Client: My target is an archaeal reactive intermediate/imine deaminase: MFEKRAVDLGGLRLAPYSPCITVGNHIWVAGQIGTDGGDSLKEQTSTALQKIDDLLSEAGSSKSDLVKVTVLLVDMSDFSEFNSIYGSWLEGTVLPARAAYAVKELPGGAKVEIVAEAFLGSGKR

My starting minibinder is: SYTDAEIKAQLSAMSLEDAIAWLKRTKDRGRLEQIRSVLKSMAAGTNDPKVKLALELAVEAADELLS

Predicted structure:
Amino acid sequence: MFEKRAVDLGGLRLAPYSPCITVGNHIWVAGQIGTDGGDSLKEQTSTALQKIDDLLSEAGSSKSDLVKVTVLLVDMSDFSEFNSIYGSWLEGTVLPARAAYAVKELPGGAKVEIVAEAFLGSGKR
Amino acid sequence: SYTDAEIKAQLSAMSLEDAIAWLKRTKDRGRLEQIRSVLKSMAAGTNDPKVKLALELAVEAADELLS
Repeated sequence: MFEKRAVDLGGLRLAPYSPCITVGNHIWVAGQIGTDGGDSLKEQTSTALQKIDDLLSEAGSSKSDLVKVTVLLVDMSDFSEFNSIYGSWLEGTVLPARAAYAVKELPGGAKVEIVAEAFLGSGKR
Repeated sequence: SYTDAEIKAQLSAMSLEDAIAWLKRTKDRGRLEQIRSVLKSMAAGTNDPKVKLALELAVEAADELLS
């Protein structure tokens, strides 16, 4: 079964993109920012991770199924704090492959943006 | 400060929730009016009914903050 399906939580977007796409067991989550959660890196990371949790859940998956995570930061000095929150969030899972790097800026003045890919059922042995 | 094109690029990466958060965090009324103007232009320029609705709701949020 290779049907491409959009997954969303009834949210609206200002431009042509899907927040989450599935094809078979493969799941792509669009970049998530957390500026609606607050101004601090902690608030924004926690909010972005929660958005990823919610989209994965709607797709029938969970964070334990994550295979790749890309982390975009405006300031690499934030990476240690990000890692602490991220590591706690993934505690007990087989950790996904990861890239993390600095970018010039992110939408809405965000400090962090998180892009994720999952494979349905991969976190269940 | 951003140009209109830069504001449009920012908004084109956002959900409605992200855009509302950006509007609420924007304290400069001139910048808020500029974002609202770009949102109206984007709404006029799209044929996608869901995107148009999202843009119109964002304009309403900006109007409320400016009133």

Where does it sit?

Consultant: Mostly on loops, around target Leu12 to Tyr17 and Glu105 to Gly108, and beside Ile33, Asp36, Asp39 and Lys51. The structures and binding effects I describe are a model's informed guesses, with no measurement behind them.

Client: Each step makes substitutions in the parent, the best binder so far. What does Val51→Ile do?

Consultant: Predicted binding is improved, so this becomes the parent. In helix 4, valine rests against target Leu14 and Ala15. Isoleucine also reaches Pro16, its extra carbon probably filling out this nonpolar patch.

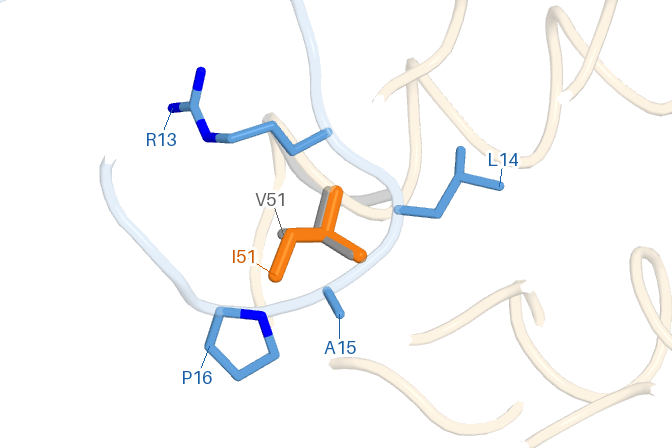
Val51→Ile beside target Leu14, Ala15 and Pro16, with the old side chain gray, the new one orange and target residues blue. Here and below, any dashes link polar atoms that lie close in one sampled model; the description keeps to bonds found in a majority of the models.

Client: And Met14→Leu/Asp18→Glu?

Consultant: Predicted binding is improved, and both carry forward. In the binder's loop, Leu14 keeps methionine's backbone hydrogen bond to target Leu14 and its contact with Pro107, adding Gly108. In helix 2, Glu18 preserves the salt bridge to target Lys51. Binder Arg25 also trades backbone partners, from target Gly108 to Thr35 and Gly38. Neither substitution can be credited alone.

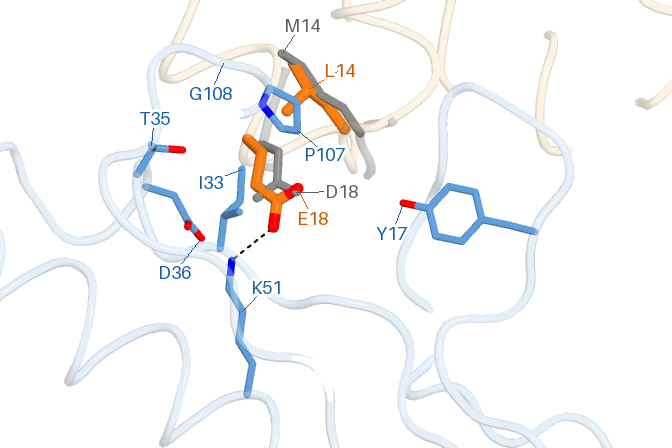
Met14→Leu/Asp18→Glu with target Ile33, Lys51, Pro107 and Gly108.

Client: What about Ala19→Met/Trp22→Lys?

Consultant: Predicted binding is greatly reduced, so the parent stays. Both lie in helix 2. Met19 meets target Leu14 more fully than alanine, but Lys22 only grazes Gly108, where tryptophan lies snugly. Glycine leaves its backbone exposed, which may suit a flat ring.

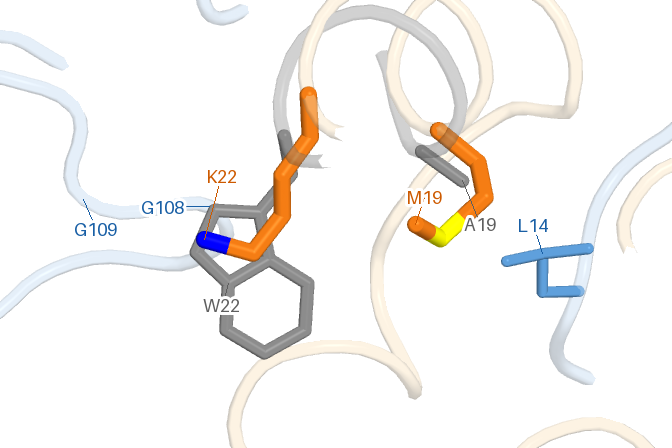
Ala19→Met/Trp22→Lys near target Leu14, Gly108 and Gly109.

Client: Arg25→Leu/Ile51→Tyr?

Consultant: The pair is dropped, as predicted binding is reduced. Leucine cannot supply the salt bridge from helix 2 to target Asp39, or arginine's hydrogen bonds to the Thr35 and Gly38 backbone. Tyr51 keeps isoleucine's partners, but binder Leu53 and Ala54 lose target Leu12. Either change could be responsible.

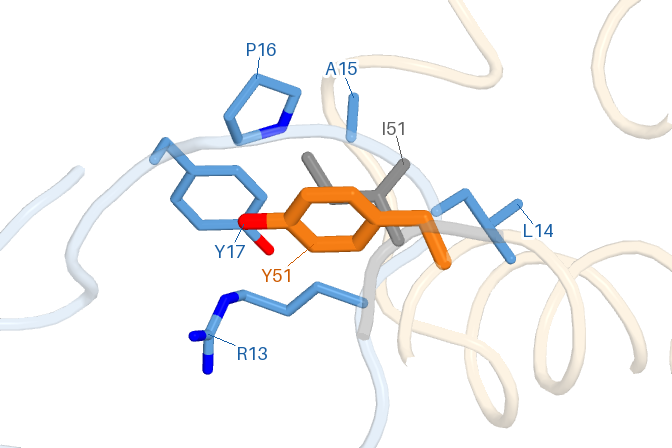
Ile51→Tyr against target Leu14, Ala15 and Pro16.

Client: How does Gln10→Ile/Ser12→Ile fare?

Consultant: Predicted binding is sharply reduced, and neither is kept. In helix 1, Ile12 turns a faint contact with target Ala15 into a fuller one. Ile10 still touches Pro107 but lacks the amide that hydrogen-bonds to target Glu105 and the Gly108 backbone, a plausible cost.

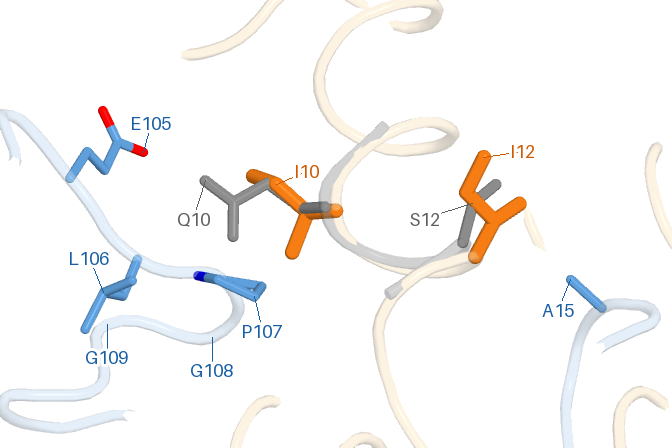
Gln10→Ile/Ser12→Ile with target Ala15, Glu105, Pro107 and Gly108.

Client: And Arg25→Asn/Leu55→Tyr?

Consultant: The parent stands, because predicted binding is reduced. In helix 4, Tyr55 retains leucine's contact with target Leu14 and adds a hydrogen bond to its backbone. Short, neutral Asn25 scarcely reaches Asp39, so polarity alone seems unable to replace arginine's length and charge.

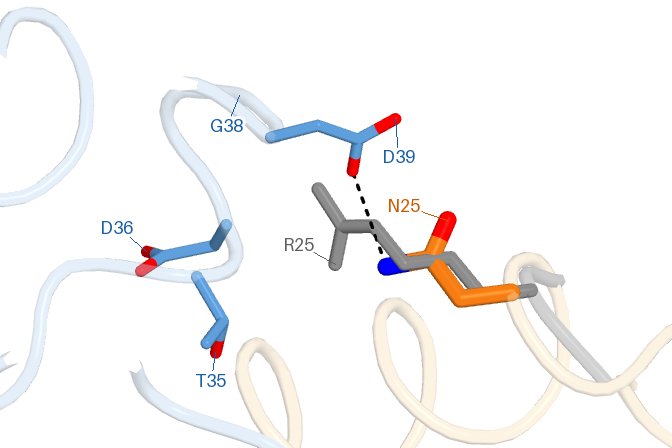
Arg25→Asn near target Thr35, Gly38 and Asp39.

Client: What comes of Leu16→Asn/Ala19→Gly?

Consultant: Predicted binding is greatly reduced, so both are discarded. The contacts explain little: Asn16 keeps leucine's packing and backbone bond with target Leu12, and position 19 still only brushes target Leu14. Perhaps glycine loosens helix 2, or asparagine is too polar here.

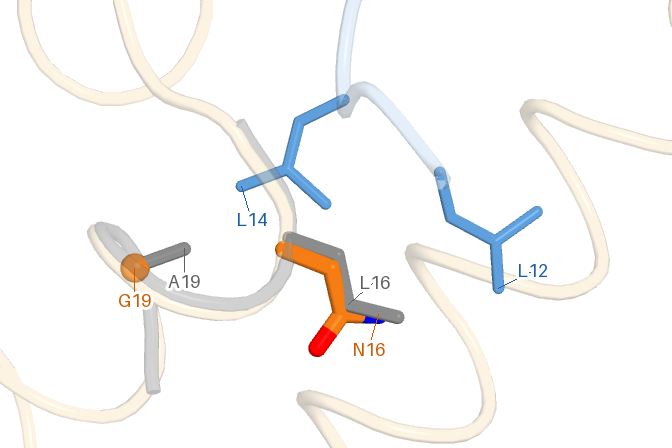
Leu16→Asn/Ala19→Gly beside target Leu12 and Leu14.

Client: Gln10→Val/Glu18→Tyr?

Consultant: Here predicted binding is much reduced, leaving the parent in place. The binder shifts, and Val10 lands against target Thr35, Asp36 and Gly108, without glutamine's hydrogen bonds. Tyr18 hydrogen-bonds to target Asp54 but forms no salt bridge with Lys51. Losing both polar anchors may explain the move.

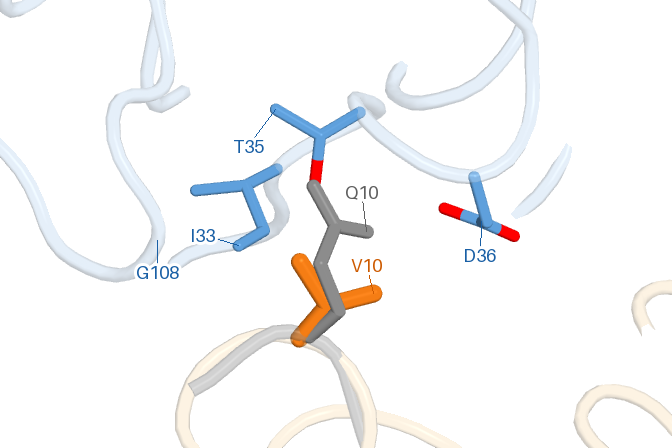
Gln10→Val near target Thr35, Asp36 and Gly108, with the old binder laid onto the new pose.

Client: What about Leu11→Trp alone?

Consultant: Predicted binding is strongly reduced, and leucine stays. From helix 1, leucine nestles against target Leu14, which tryptophan hardly touches. Binder Gln10 also loses its hold on Pro107 and Gly108, suggesting that the bulky ring fits poorly and disturbs its neighbor.

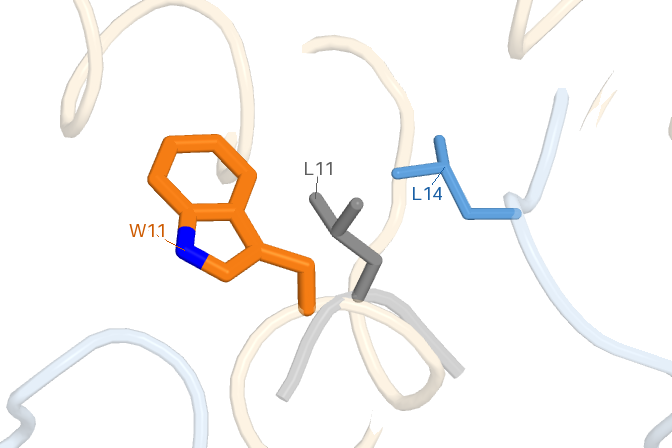
Leu11→Trp beside target Leu14.

Client: And Trp22→Glu?

Consultant: Predicted binding is reduced, so tryptophan remains. Like lysine, glutamate makes only a glancing contact with target Gly108. Since neither charge preserves that packing, the ring's broad surface is probably what matters.

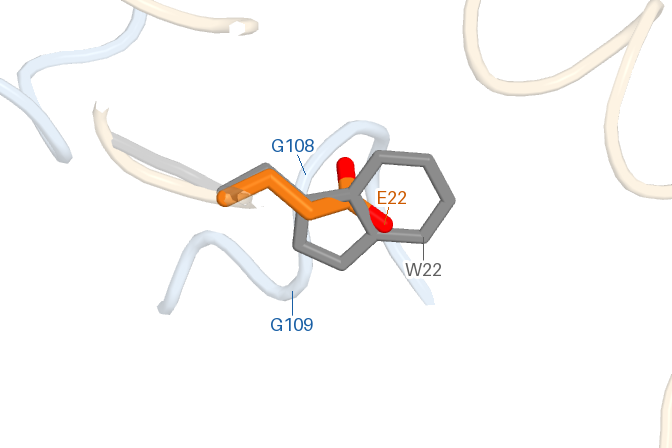
Trp22→Glu near target Gly108 and Gly109.

Client: How about Ser15→Glu/Lys50→Arg?

Consultant: Predicted binding is improved, making this the new parent. Both old side chains only skim the target. Now Glu15, in the loop, lies against target Arg13, where a negative charge should be welcome. Arg50, in helix 4, hydrogen-bonds to the backbone of target Gly10 and Gly11, despite Arg13's like charge nearby. Their separate shares are unknown.

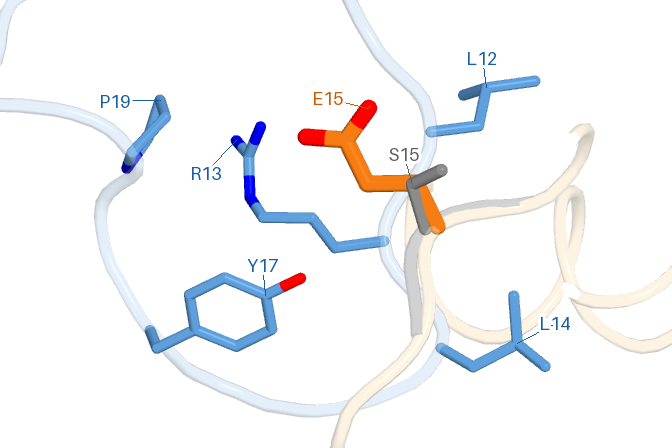
Ser15→Glu with target Leu12, Arg13, Leu14 and Tyr17.

Client: Leu14→Gln?

Consultant: Predicted binding is greatly reduced, and the parent is retained. Binder Leu14 covers target Pro107 and Gly108, whereas the variant has no reliable placement. Methionine and leucine both sit well here, so the spot likely needs a hydrophobic side chain.

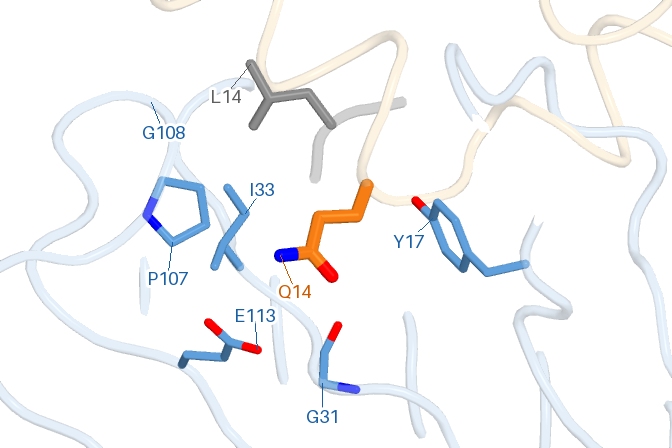
Leu14→Gln laid onto the parent's pose, near target Tyr17, Ile33, Pro107 and Gly108.

Client: Glu15→Val/Leu16→Trp?

Consultant: Neither carries forward, since predicted binding is much reduced. Val15 largely gives up glutamate's contact with target Arg13. Trp16 keeps leucine's contacts with Leu12, and binder Arg50 even gains a salt bridge to target Asp8. The lost glutamate or tryptophan's bulk might be the cause.

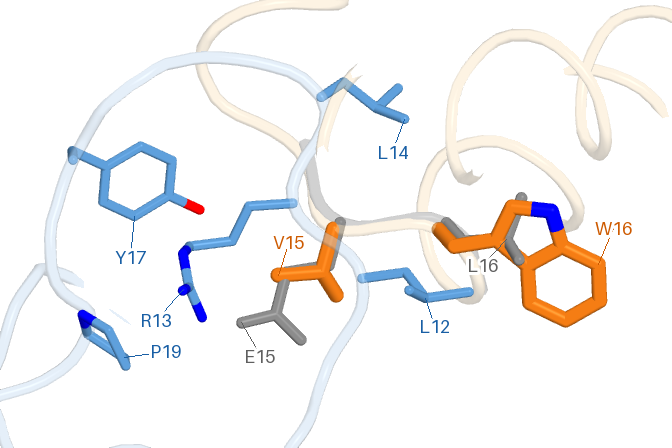
Glu15→Val/Leu16→Trp beside target Leu12, Arg13 and Tyr17.

Client: What does Leu14→Lys/Leu16→Gln do?

Consultant: Predicted binding is sharply reduced, so the parent holds. The model cannot place this variant with any certainty. Polar side chains replace the leucines facing target Pro107 and Leu12, consistent with a need for hydrophobic cover.

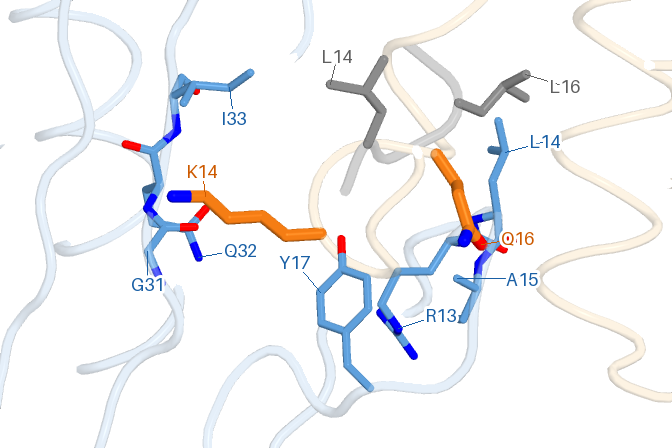
Leu14→Lys/Leu16→Gln laid onto the parent's pose, near target Leu14, Tyr17 and Ile33.

Client: Leu11→Arg/Ile51→Val?

Consultant: Predicted binding is greatly reduced, and both are set aside. The pose becomes uncertain. Both original residues touch target Leu14, but the starting design docks with Val51, so I mainly suspect arginine's charge against that nonpolar surface.

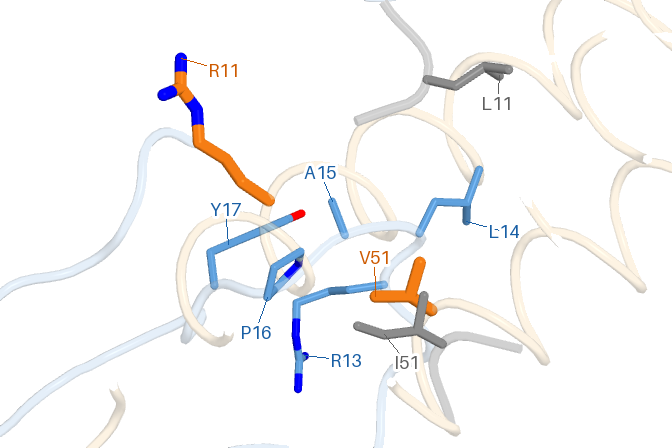
Leu11→Arg/Ile51→Val laid onto the parent's pose, near target Leu14, Ala15 and Pro16.

Client: And Leu11→Arg/Ala54→Ile?

Consultant: Again predicted binding is greatly reduced, and the parent stays. No dependable pose emerges. Isoleucine might crowd target Leu12, which Ala54 touches from helix 4. Arg11 is common to both of these pairs, though never tested alone.

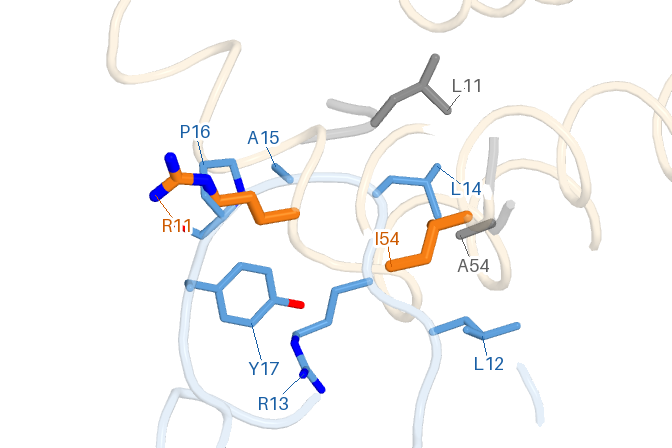
Leu11→Arg/Ala54→Ile laid onto the parent's pose, near target Leu12 and Leu14.

Client: Which design is best overall?

Consultant: The one carrying Met14→Leu/Ser15→Glu/Asp18→Glu/Lys50→Arg/Val51→Ile. Predicted binding is greatly improved over the start, with a confidently modelled interface. Its sequence is: SYTDAEIKAQLSALELEEAIAWLKRTKDRGRLEQIRSVLKSMAAGTNDPRIKLALELAVEAADELLS

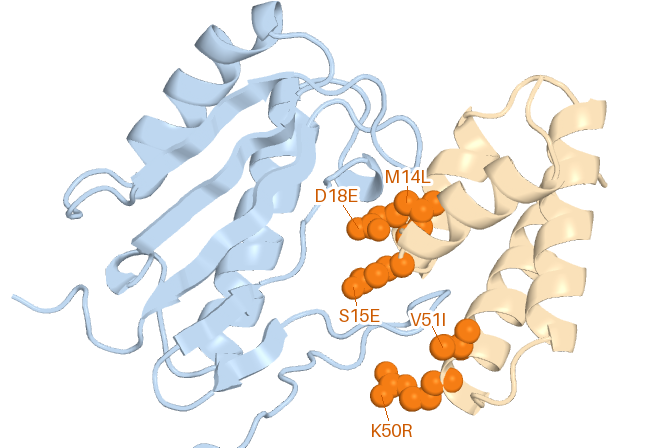
The final complex, with the target pale blue, the binder pale orange and side chains that differ from the start as orange spheres.

Client: So what does this target want?

Consultant: The predictions favor aliphatic side chains on its loops: binder Leu11 and Ile51 against target Leu14, binder Leu14 on Pro107, and Leu16 on Leu12. They also favor Trp22's ring over target Gly108.

Around these, they favor polar groups with the right reach: binder Gln10 to target Glu105, Glu18 to Lys51, Arg25 to Asp39, Glu15 beside Arg13, and Arg50 to the Gly10 and Gly11 backbone. That evidence comes from paired substitutions, so individual roles are less certain.

They argue against polar side chains at binder position 14, bulk or positive charge at 11, either charge at 22, and giving up the hydrogen bonds of Gln10 or Arg25.